# A nanobody interface on flagellar assembly factor FliW

Target, FliW from Desulfovibrionaceae: MTRLGEREISTDAILHFPRGLVGLEDKRVFTLLPVREGDSPFLLLQCVTDPGLGLLVADPYSFLDDYDVKIENPDRKALKVGNIRQLAILVTVTIPQDKPEDTTLNLQGPIVINTETKIGLQIPQTEAGYPTHFRPIGS

Starting nanobody (VHH): QLQLVESGGGLVQAGGSLRLSCTASGSTQPMGWFRQGPGKEREFVAVINASGSSTYYVDSVKGRFTISRDNAKNTLYLQMNSLKSEDTAVYYCAAIVVVDGIASTYWGKGTRVTVSS

The site on FliW combined largely hydrophobic strand residues, including Leu33, Phe42, Leu44 and Leu56, with polar Thr31 and Gln46. Loops supplied Asp12, Ile14, His16, Val29, Val35, Arg36 and the stretch around Pro51. Residues are numbered sequentially along each chain, without an antibody scheme.

All structures and outcomes here were computed, and none was measured. Each mutant was compared with the baseline, the best design up to that point.

## The Asp12 loop and the Leu33 patch

With Ala50 to Gln in place, the nanobody was predicted to bind about as well as before. Both residues hydrogen-bonded to target Asp12 through their backbone, a contact that needs no particular side chain. Ala50 stayed.

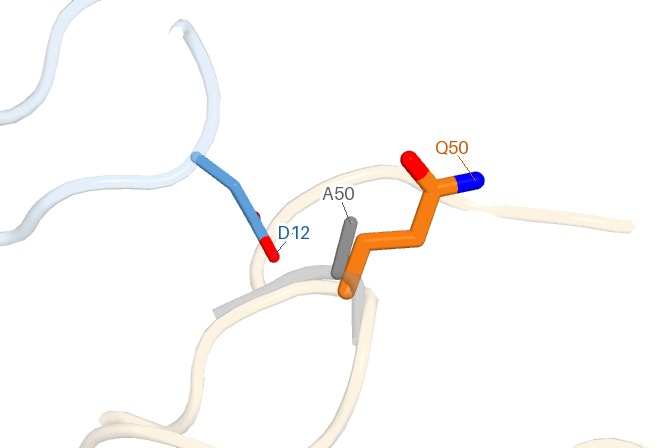
Ala50 to Gln beside target Asp12, with the old side chain in gray, the new one in orange and target residues in blue. Only one of the repeated predictions is pictured each time, with dashes for its possible hydrogen bonds; the description keeps to bonds found in a majority of the models.

Val98 to Leu read as a gain in predicted affinity. Valine had rested against target Leu33, and the longer leucine also reached Val35, plausibly burying more hydrophobic surface. Contacts shifted elsewhere too: binder Pro30 and Phe44 gained packing, while Ala50 and Ser51 lost backbone hydrogen bonds to target Asp12. This mutant became the baseline.

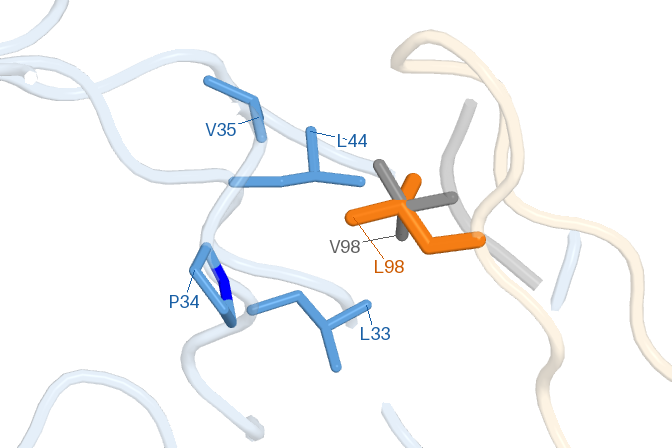
Val98 to Leu with target Leu33, Pro34, Val35 and Leu44.

## The His16 and Leu33 patches

The mutant combining Tyr56 to Leu and Leu98 to Tyr was predicted to bind far less strongly than the baseline. Tyr56 had hydrogen-bonded to target His16 and lain against His16 and Val29, while Leu98 had covered target Leu33 and Val35. The mutant could not be placed reliably on FliW, so no new contacts showed which mutation was responsible. Neither was kept.

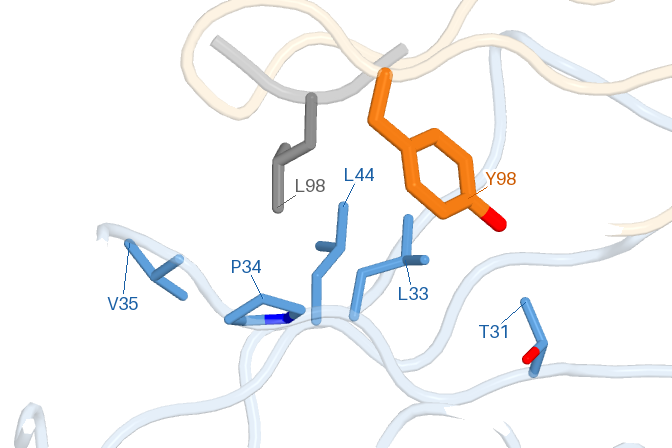
Leu98 to Tyr with target Thr31, Leu33, Pro34, Val35 and Leu44.

Once Tyr56 to Met was introduced, the modelled interaction weakened sharply. Methionine touched target Ile14, Leu15, His16 and Val29, but the hydrogen bond to His16 was gone. Wider contact by a flexible chain apparently could not replace a rigid ring bearing a hydroxyl, and Tyr56 stayed.

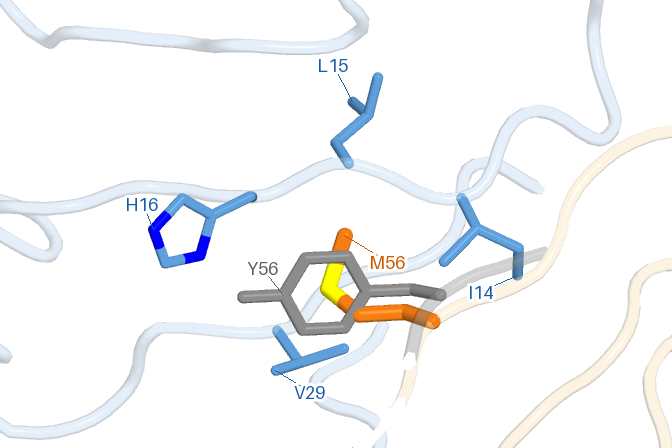
Tyr56 to Met with target Ile14, Leu15, His16 and Val29.

## CDR3 at Val35 and Gln46

For Gly101 to Phe together with Ala103 to Lys, predicted binding improved. Both small residues in this third binding loop, CDR3, had only grazed FliW. Phe101 formed a backbone-to-backbone hydrogen bond with target Val35 and lay against Val35, Arg36, Phe42 and Leu56, a mostly nonpolar surface suited to an aromatic ring. Lys103 leaned on target Leu44 and hydrogen-bonded to Gln46 and the Pro51 backbone, as suits a long carbon chain with an amino tip. Both mutations entered the baseline.

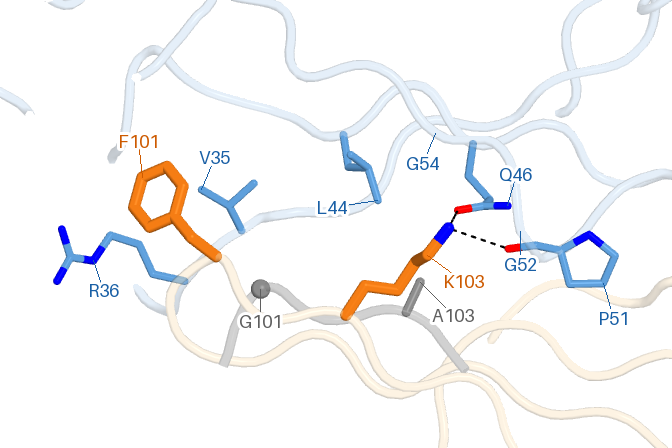
Gly101 to Phe and Ala103 to Lys near target Val35, Arg36, Leu44, Gln46 and Pro51.

With Phe101 to Gly in place, the nanobody was expected to bind worse. Glycine kept the backbone bond to target Val35 but lost all the ring's packing, and neighboring binder Asp100 lost its own backbone bond to Val35. Because Lys103 remained, this mutant isolated a contribution from Phe101, which was retained.

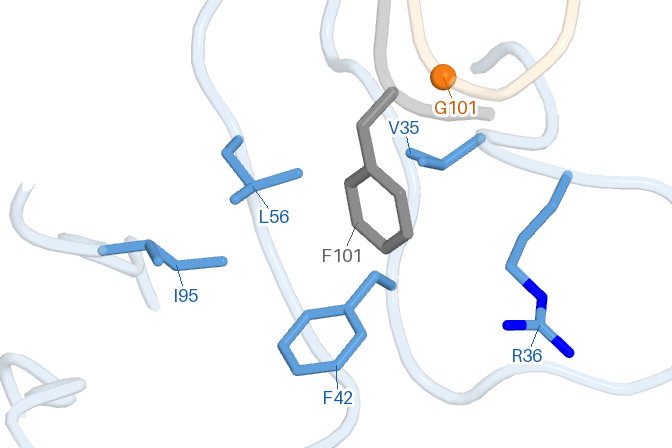
Phe101 to Gly with target Val35, Arg36, Phe42, Leu56 and Ile95.

Phe101 to His with Lys103 to Gln came out as a large loss in predicted affinity. The smaller, more polar histidine touched only target Val35 and lacked the backbone bond. Gln103 preserved lysine's contacts with target Leu44, Gln46 and Pro51, though without the charge. The contacts pointed toward position 101, but the two effects were not separated. The baseline stood.

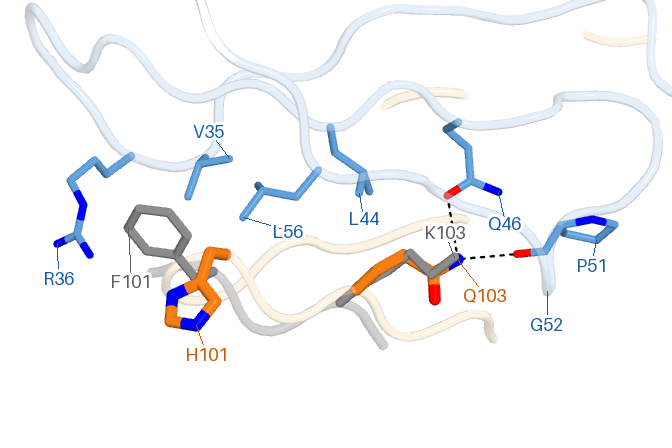
Phe101 to His and Lys103 to Gln near target Val35, Arg36, Leu44, Gln46, Pro51 and Leu56.

## The rim at Asp12 and the Thr31 strand

The Ser53 to Lys mutant was computed to bind about as strongly as the baseline. Either residue only brushed target Asp12, and the added positive charge formed no salt bridge with it. Ser53 stayed.

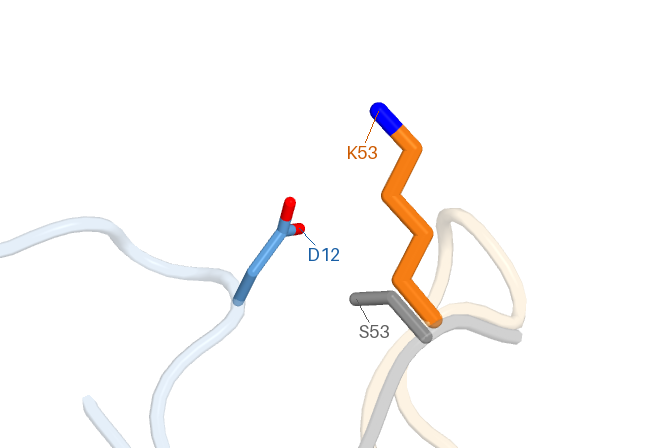
Ser53 to Lys beside target Asp12.

Once Pro30 to Leu and Leu98 to Val were introduced, the predicted interaction strengthened. Position 30 moved its contact from target Leu33 to Thr31 and Val48. Val98 held target Leu33 and Val35 but gave up Pro34 and Leu44. Since leucine had earlier outperformed valine at 98, the new nonpolar contacts of Leu30 were the likelier cause, although that mutation was never tested alone. Both were carried forward.

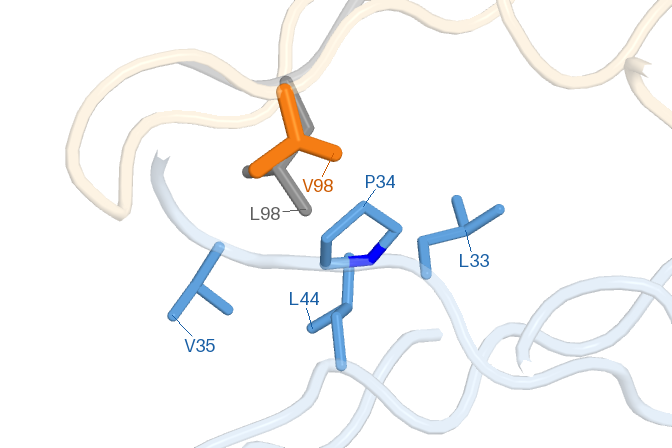
Leu98 to Val with target Leu33, Pro34, Val35 and Leu44.

## The surface around Phe42 and Leu44

For Phe101 to Gly together with Lys103 to Ala, predicted binding worsened greatly. Gly101 retained only the backbone bond to target Val35, while Ala103 scarcely reached target Leu44 and lost the bonds to Gln46 and Pro51. The drop exceeded that for Gly101 alone, suggesting that lysine mattered too, though the baselines differed. Neither mutation was kept.

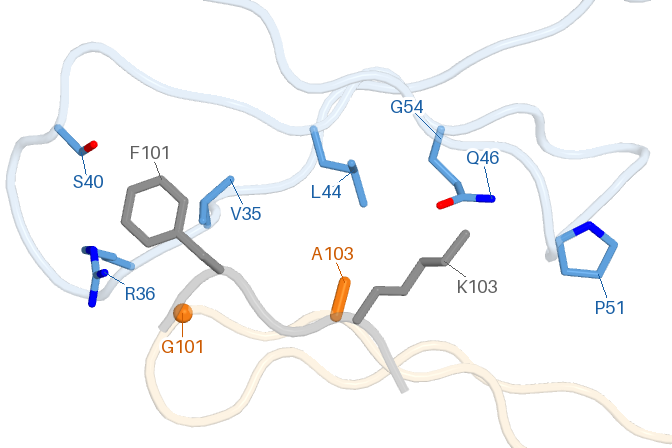
Phe101 to Gly and Lys103 to Ala near target Val35, Arg36, Leu44, Gln46 and Pro51.

With Gln29 to Phe and Lys103 to Phe in place, the nanobody was predicted to bind far worse. Phe29 settled against target Leu33 and Pro34, which glutamine had only skimmed. Phe103 met target Leu44 and Gly54 but could not supply lysine's hydrogen bonds. Losing those may have outweighed the added packing, although a cost from Phe29 could not be excluded. The baseline was unchanged.

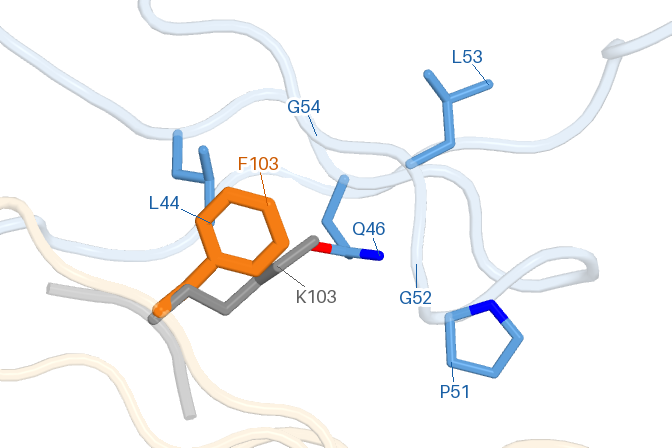
Lys103 to Phe near target Leu44, Gln46, Pro51 and Gly54.

Phe101 to Tyr made no real difference to predicted affinity. Tyrosine kept the backbone bond and the packing against target Val35, Arg36 and Phe42, trading contact with Leu56 for a hydrogen bond to Ser40. The exchange appeared roughly even, and Phe101 stayed.

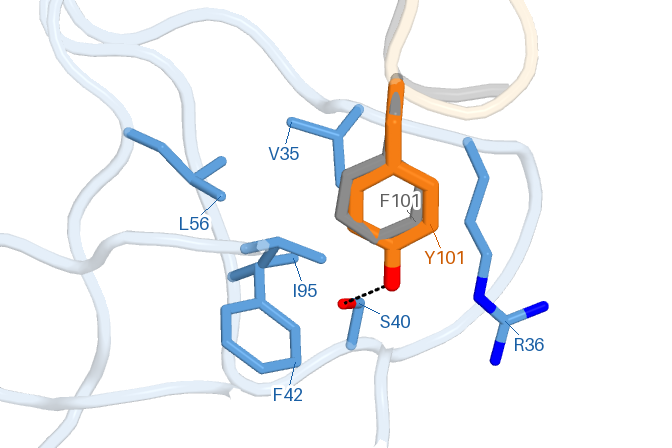
Phe101 to Tyr with target Val35, Arg36, Ser40, Phe42, Leu56 and Ile95.

## Thr31, Val48 and Pro51

The Leu30 to His mutant was modelled as binding less strongly than the baseline. Histidine hydrogen-bonded to target Thr31 and touched Thr31 and Leu33, but left Val48. The polar contact seemed a poor substitute for leucine's hydrophobic fit, and Leu30 remained.

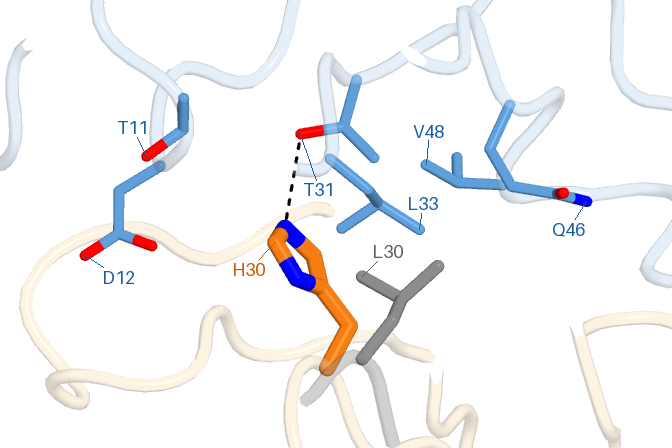
Leu30 to His near target Thr31, Leu33 and Val48.

Once Leu30 to Lys and Ile96 to Leu were introduced, the computed interaction weakened greatly. Lys30 hydrogen-bonded to target Thr31 and the backbones of Thr11 and Leu32, and touched Asp12, Thr31 and Leu33, but it too left Val48. Leu96 kept target Gln46 and lost Pro51. Stripping water from a charged group may have cost more than the new bonds returned, though the altered branching at 96 could also have contributed. Both were dropped.

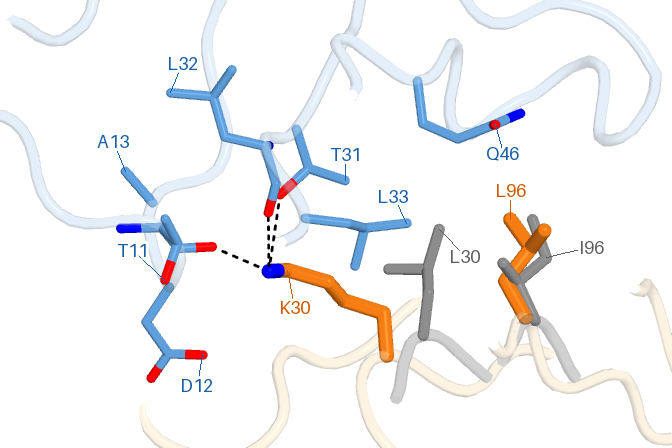
Leu30 to Lys and Ile96 to Leu near target Thr11, Asp12, Thr31, Leu32, Leu33 and Gln46.

## The edges at Asp12 and Ser40

For Ser53 to Thr together with Phe101 to Tyr, predicted binding held about level. Thr53, like serine, hardly met target Asp12, and Tyr101 again exchanged target Leu56 for a bond to Ser40. Neither was adopted.

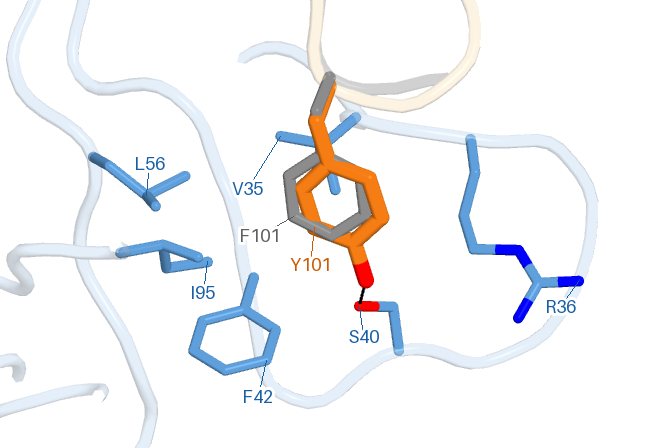
Phe101 to Tyr among target Val35, Arg36, Ser40, Phe42, Leu56 and Ile95.

## The whole interface

The best design differed from the start by Pro30 to Leu, Gly101 to Phe and Ala103 to Lys, with position 98 back at valine. It was predicted to bind far better than the starting nanobody, and its interface was modelled with confidence.

Final sequence: QLQLVESGGGLVQAGGSLRLSCTASGSTQLMGWFRQGPGKEREFVAVINASGSSTYYVDSVKGRFTISRDNAKNTLYLQMNSLKSEDTAVYYCAAIVVVDFIKSTYWGKGTRVTVSS

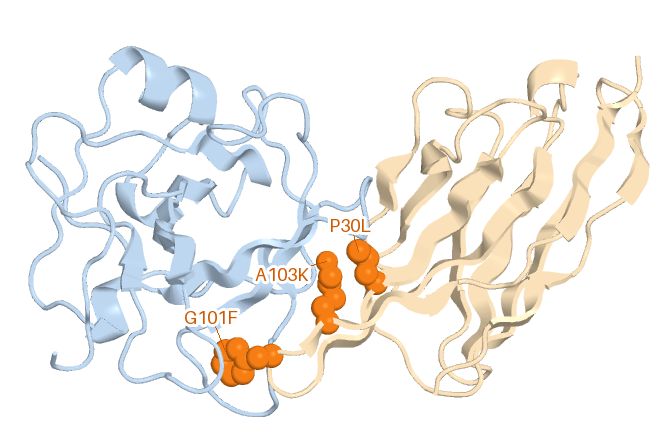
The final complex, with FliW in pale blue, the nanobody in pale orange and side chains that differ from the start as orange spheres.

The predictions favored a large aromatic residue, Phe or Tyr, at binder position 101, lying against target Val35, Arg36 and Phe42 with its backbone bonded to Val35. At 103 they favored lysine, which crossed target Leu44 to donate hydrogen bonds to Gln46 and the Pro51 backbone. Position 56 did best as tyrosine beside target His16, and position 30 as hydrophobic leucine spanning target Thr31 and Val48. An aliphatic residue suited 98, while 50 and 53 tolerated the polar replacements tried.

The predictions disfavored replacing Tyr56 with methionine, removing the ring at 101 and putting histidine at 30. Paired mutations also argued, less directly, against histidine at 101, lysine at 30 and side chains unable to hydrogen-bond at 103. Extra contacts did not reliably help when they came at the expense of these matches.